Scientist: The binder covers a largely helical face of ribosomal protein uL29 from TACK group archaea, where basic side chains surround exposed hydrophobic ones. The binder is an antibody Fv with a heavy chain (HC) and a light chain (LC), each numbered sequentially.

Target: MPLVRLSELREMDRKSLEDKLLELKRELFRVRVQKAVSGQLDNPSVEKELRKSIARVLTVMRERGYIKPRRRL

Starting design: VH: QVQLQESGPGLVKPSQTLSLSCTVSGGSISSSNSIWSWIRQYPGKGLEWIGYIASSDNPNYNPSLKSRITISQHTSENQFSLKLNSVTVADTAVYYCARLTSTSSSDEFEFIWGQGTMVTVSS VL: QSVLTQPPSASGSPGQSVTISCTGTSSDVDGGNLVSWYQHHPGKAPKLIISELFPGLSGVPDRFSGSKSGNTASLTVSGLQAEDEAEYYCSSLDDDFIVVFGGGTKLTVL

Colleague: All structures and binding effects here are computed from a predicted interface, not measured. Binder residues will carry HC or LC; unlabelled ones are the target's.

Scientist: The first round combines HC I35V, LC D30Y and LC L34T, whose original residues rest against V33, I67 and K25, respectively. Do they weaken the interaction?

Colleague: No, the predicted interaction is essentially unaffected, so the starting design remains the current lead. LC Y30 hydrogen-bonds to E18, but HC V35 only grazes V33, and LC K68 nears the like-charged K25. Gains and losses may cancel.

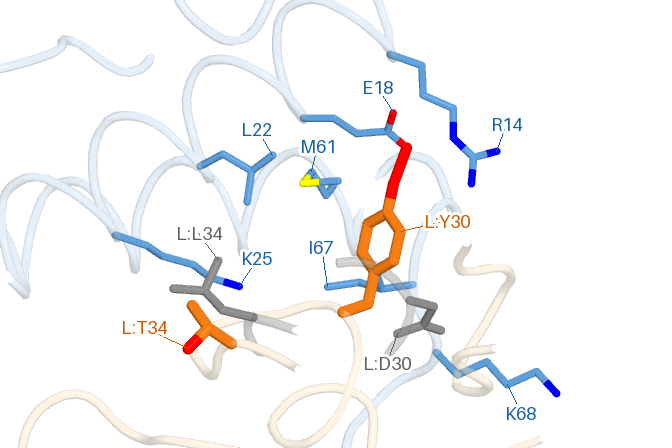
LC D30Y and LC L34T near E18, K25, M61 and I67, with old side chains gray, new ones orange and target residues blue. Only one of the repeated predictions is pictured each time, with dashes for its possible hydrogen bonds; some don't hold up in repeat predictions, and the text doesn't count them.

Scientist: In CDR-L1, LC G31 just brushes L58 and I67. How does LC G31T affect affinity?

Colleague: Predicted affinity increases, and we keep it. The threonine only skims K25, L58 and R62, but elsewhere HC S55 bonds to V37's backbone and LC D95 meets L28. Replacing a flexible glycine may steady the pose.

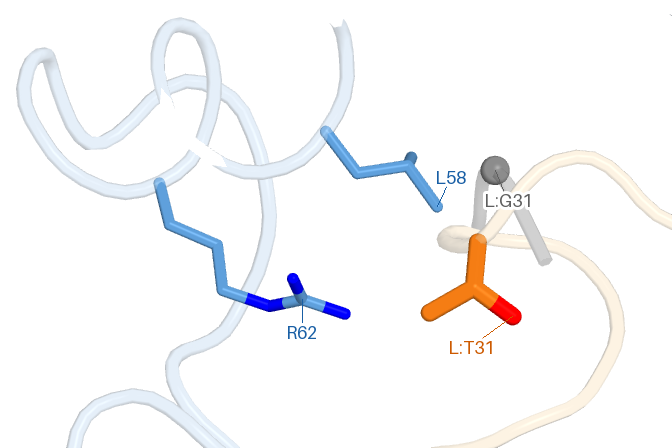
LC G31T beside L58 and R62, with the old binder laid onto the new pose.

Scientist: HC S56, in CDR-H2, hydrogen-bonds to the backbone from A36 to G39. Is binding lower or higher after HC S56G?

Colleague: Lower, in the model. Glycine hardly reaches A36, and the neighboring HC S55 loses its bond too. The serine's hydroxyl probably anchors this loop to the end of the target helix.

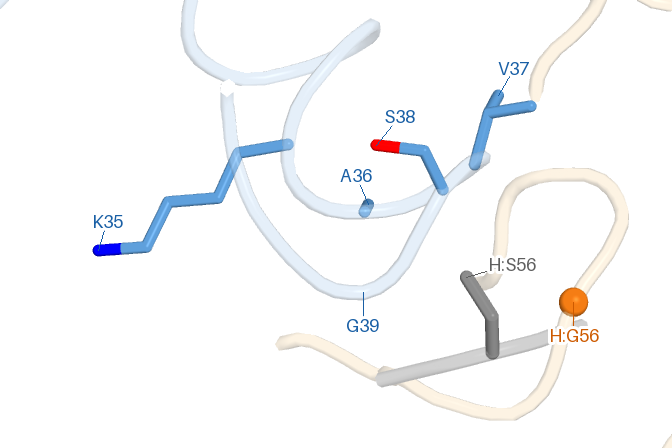
HC S56G beside the target stretch from K35 to G39.

Scientist: LC F97, in CDR-L3, lies against F29 and R32. Does LC F97Y raise, lower or preserve binding?

Colleague: It lowers predicted binding. The variant cannot be placed reliably, so contacts offer no explanation. Possibly there is no room for the added hydroxyl.

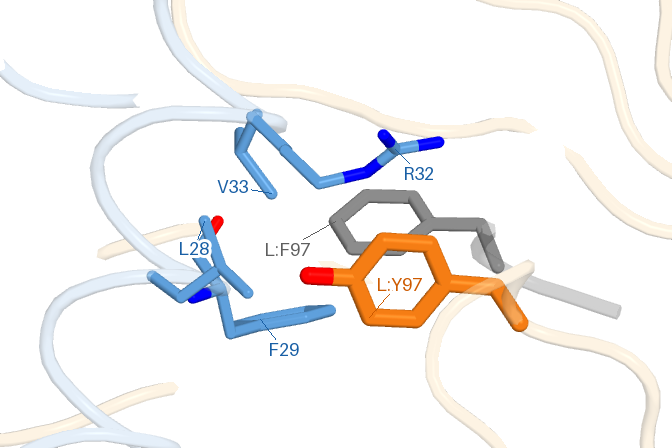
LC F97Y with L28, F29, R32 and V33.

Scientist: Take that same phenylalanine on F29 and R32. True or false: with LC F97E, the binder falls behind the current lead.

Colleague: False; it is predicted to bind just as well, and the phenylalanine stays. Glutamate gives up F29 but forms a salt bridge with R32, so charge pairing may compensate for the lost ring.

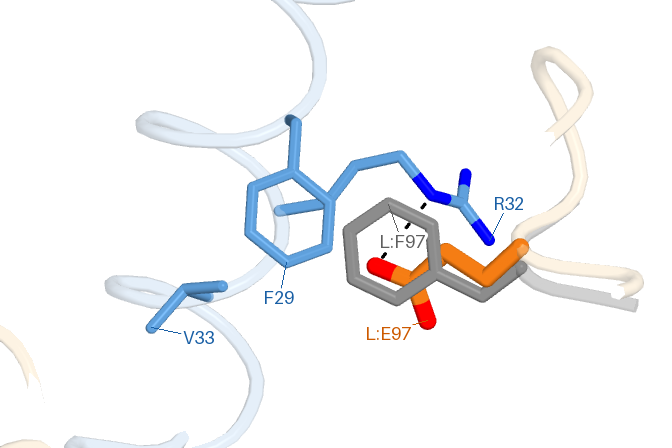
LC F97E with F29, R32 and V33.

Scientist: Back to HC S56 and its bonds to the target backbone. Does the HC S56D variant bind less or more avidly?

Colleague: Less avidly, by prediction, and its pose is uncertain. Aspartate is larger and normally cannot donate a side-chain hydrogen bond. Together with the glycine result, that suggests the site prefers a small donor.

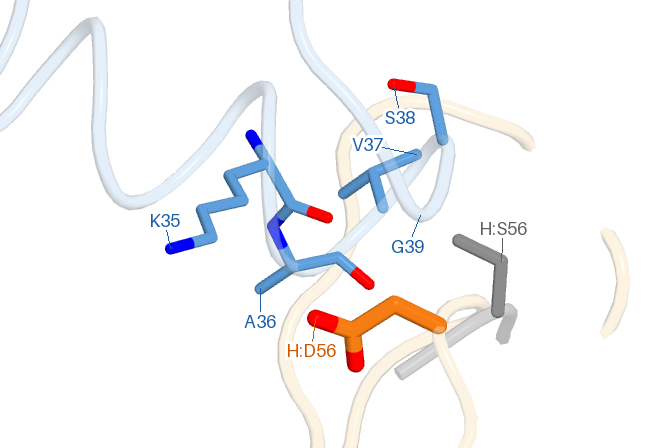
HC S56D near K35 to G39, with the variant laid onto the earlier design's pose.

Scientist: LC D30 leans on I67, in a target loop. Does LC D30E weaken the interaction?

Colleague: No, the modelled interaction tightens, making this the current lead. Glutamate keeps I67 and adds a hydrogen bond to K68's backbone, probably because its extra methylene supplies the reach.

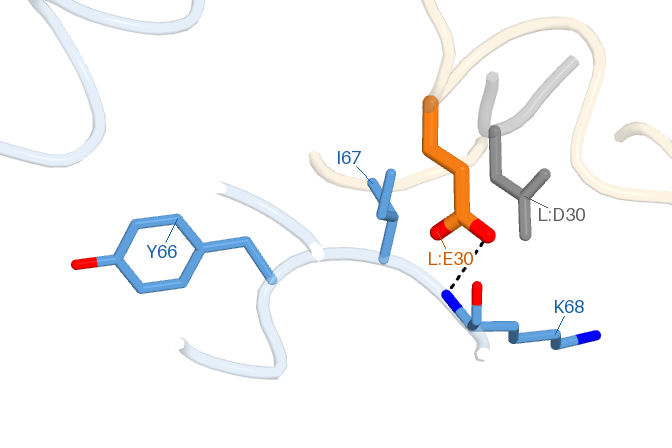
LC D30E alongside Y66, I67 and K68.

Scientist: HC S34, in CDR-H1, has only a glancing contact with V37. What does HC S34Y do to affinity?

Colleague: It has no discernible predicted effect, so we leave it out. The tyrosine finds no lasting partner. Elsewhere LC F97 gains L28 while HC F109 loses F29, perhaps an even trade.

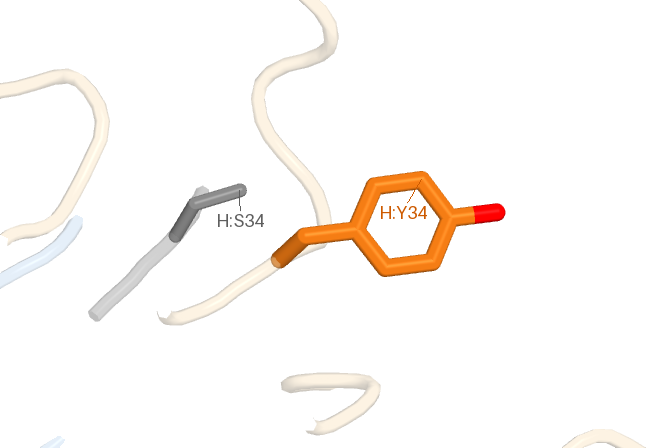
HC S34Y, with no target residue close enough to draw.

Scientist: LC L53, in CDR-L2, sits on F29. Is binding lower or higher with LC L53N?

Colleague: Neither; the prediction is essentially the same, and leucine stays. Asparagine still rests on F29, and LC L34 joins it. An amide can lie against an aromatic ring, which may explain the tolerance.

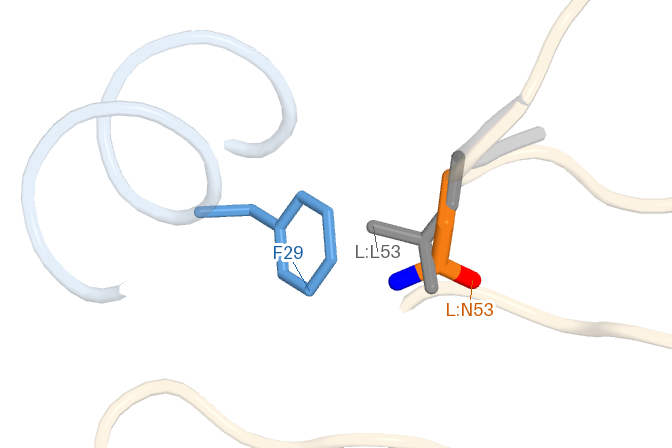
LC L53N next to F29.

Scientist: LC D95, in CDR-L3, forms a salt bridge with K25, touches L28 and bonds to R51 through its own backbone. Does LC D95I raise, lower or preserve binding?

Colleague: It lowers computed binding. Isoleucine nestles against L28, R51 and I54, but both polar links vanish. On this basic surface, the added hydrophobic contact apparently cannot replace them.

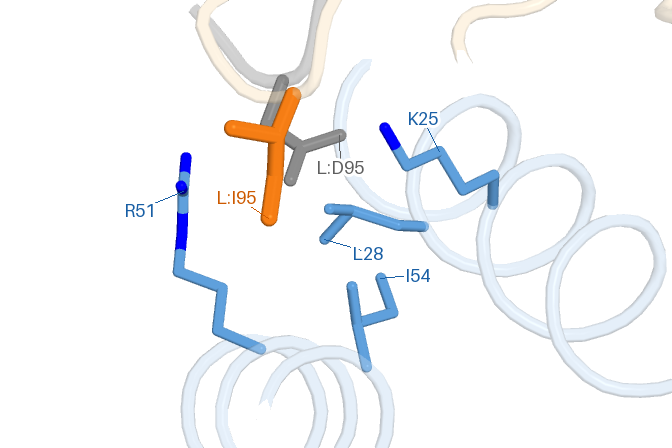
LC D95I among K25, L28, R51 and I54.

Scientist: LC G32 lies at the fringe of L21 and K25. True or false: with LC G32L, the binder no longer matches the current lead.

Colleague: True, it is expected to bind less well. Leucine merely brushes K25, while LC E30 loses its bond to K68 and LC T31 loses its hold on K25 and L58. The loop may need glycine here to keep its shape.

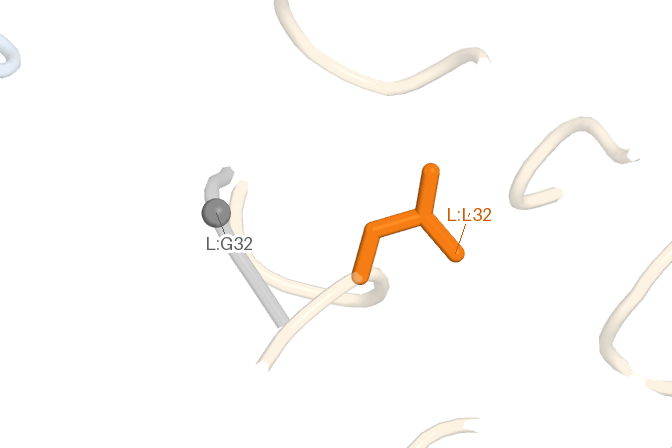
LC G32L, with the old binder laid onto the new pose and no target residue close enough to draw.

Scientist: This round combines HC S102L and HC D107G, both in CDR-H3, with LC F97L. HC S102 has no stable contact, HC D107 forms a salt bridge with R30, and LC F97 lies on F29 and R32. Is binding less or more avid?

Colleague: More avid in the prediction, so all three carry forward. HC L102 now covers V33 and LC L97 retains F29 and R32, though the R30 bridge and a bond from LC N33 to K25 are gone. Burying V33 could help, but no mutation can be credited alone.

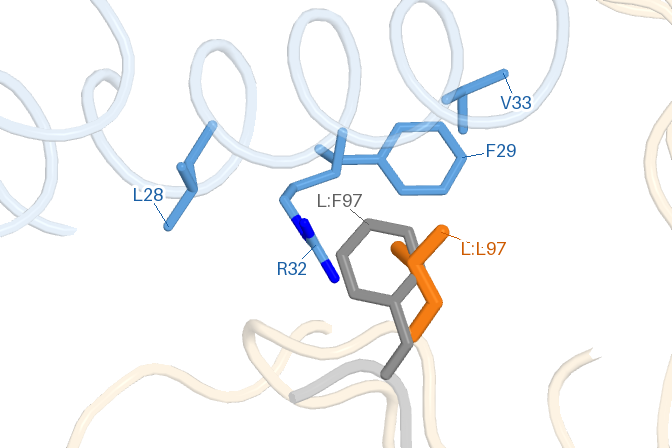
LC F97L with L28, F29, R32 and V33.

Scientist: LC F54 has no persistent target contact in the current lead. Does LC F54S weaken the interaction?

Colleague: No, it is essentially unchanged in the model, and we retain phenylalanine. Serine makes no lasting contact either, which probably explains it. HC A54 and HC S55 pick up V37 without evident benefit.

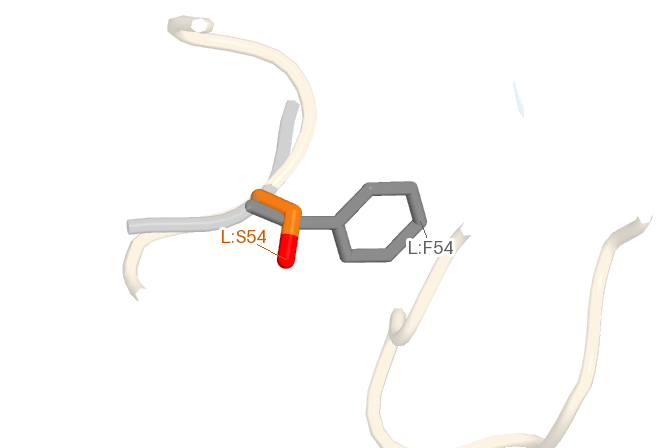
LC F54S, with no target residue close enough to draw.

Scientist: Return to LC L53, still on F29. What is the effect of LC L53M on affinity?

Colleague: Computed affinity increases, and we adopt it. Methionine keeps F29, and LC F54 now settles against that ring too. Being longer and unbranched, methionine may fit there better than leucine or asparagine.

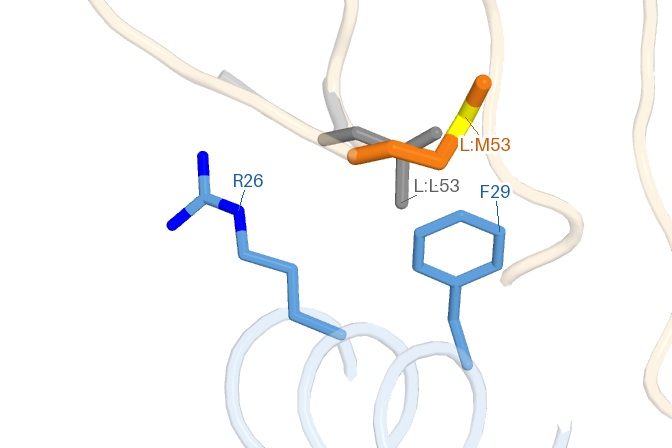
LC L53M with R26 and F29.

Scientist: HC N58, in CDR-H2, has no steady partner on the target. Is binding lower or higher after HC N58I?

Colleague: Neither, as modelled, so the current lead stands. Isoleucine just grazes G39, and HC N33 slips off V37. The position seems too peripheral to offer much to bury.

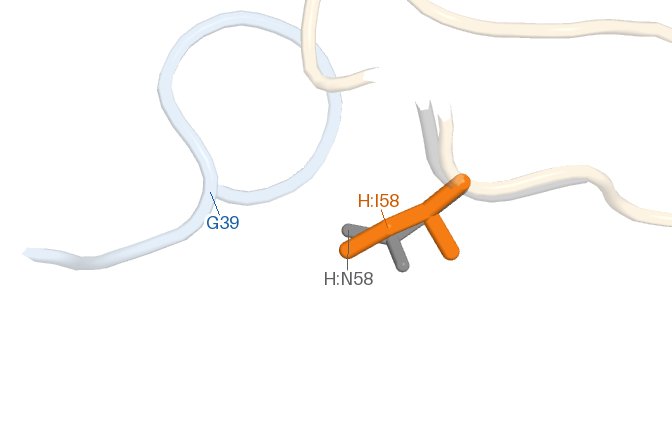
HC N58I near G39.

Scientist: LC T31 now rests on L58. Does LC T31Y raise, lower or preserve binding?

Colleague: It preserves predicted binding, and threonine stays. Tyrosine spreads across L58, I67, K68 and R70 and hydrogen-bonds to K68's backbone. The contacts don't explain why that brings no gain.

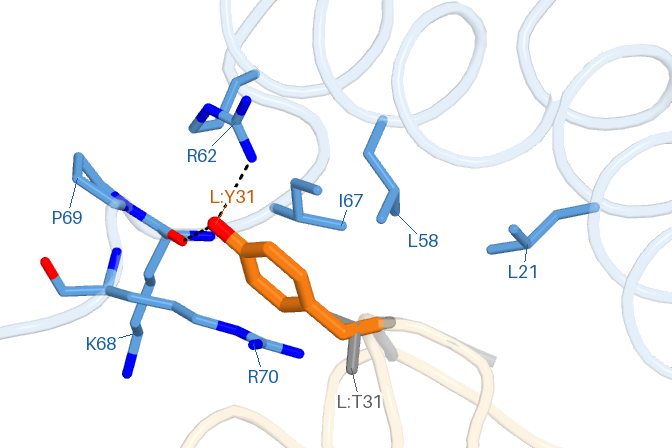
LC T31Y among L58, I67, K68 and R70.

Scientist: Which design comes out best overall?

Colleague: The one with HC S102L, HC D107G, LC D30E, LC G31T, LC L53M and LC F97L. It is predicted to bind far better than the start, with a confidently modelled interface.

Final design: VH: QVQLQESGPGLVKPSQTLSLSCTVSGGSISSSNSIWSWIRQYPGKGLEWIGYIASSDNPNYNPSLKSRITISQHTSENQFSLKLNSVTVADTAVYYCARLTLTSSSGEFEFIWGQGTMVTVSS VL: QSVLTQPPSASGSPGQSVTISCTGTSSDVETGNLVSWYQHHPGKAPKLIISEMFPGLSGVPDRFSGSKSGNTASLTVSGLQAEDEAEYYCSSLDDDLIVVFGGGTKLTVL

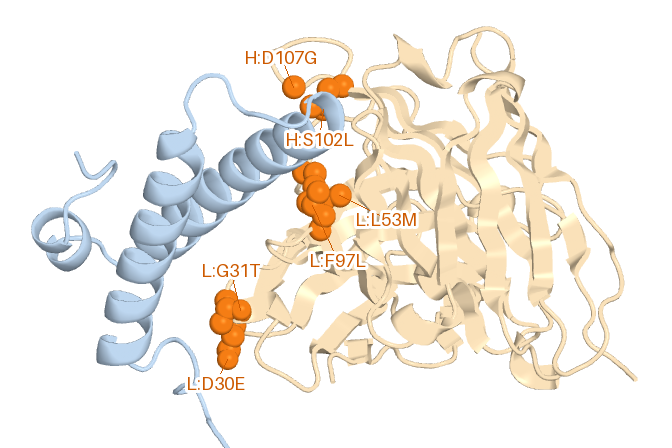
The final complex, with the target pale blue, the binder pale orange and side chains that differ from the start as orange spheres.

Scientist: So what does this target want from a binder?

Colleague: The predictions favor a hydrophobic center with well-placed polar groups around it. F29 is covered by LC L34, LC M53, LC F54, LC L93 and LC L97, and V33 by HC I35, HC L102 and LC L97. Methionine does best of the residues tried at LC 53. Leucine at LC 97 and HC 102 is supported only in combination with HC D107G.

Around that center, the predictions favor acids facing the basic side chains: LC D95 for K25, and LC D96 for R32 and R51. Exposed target backbone suits a small hydroxyl at HC 56 and the reach of glutamate at LC 30. CDR-L1 also does well with threonine or tyrosine at LC 31, followed by glycine.

They argue against glycine or aspartate at HC 56, leucine at LC 32, tyrosine at LC 97, and trading the LC 95 acid for isoleucine. Larger side chains at HC 34 and HC 58 bring no predicted gain, and extra contacts alone do not ensure one.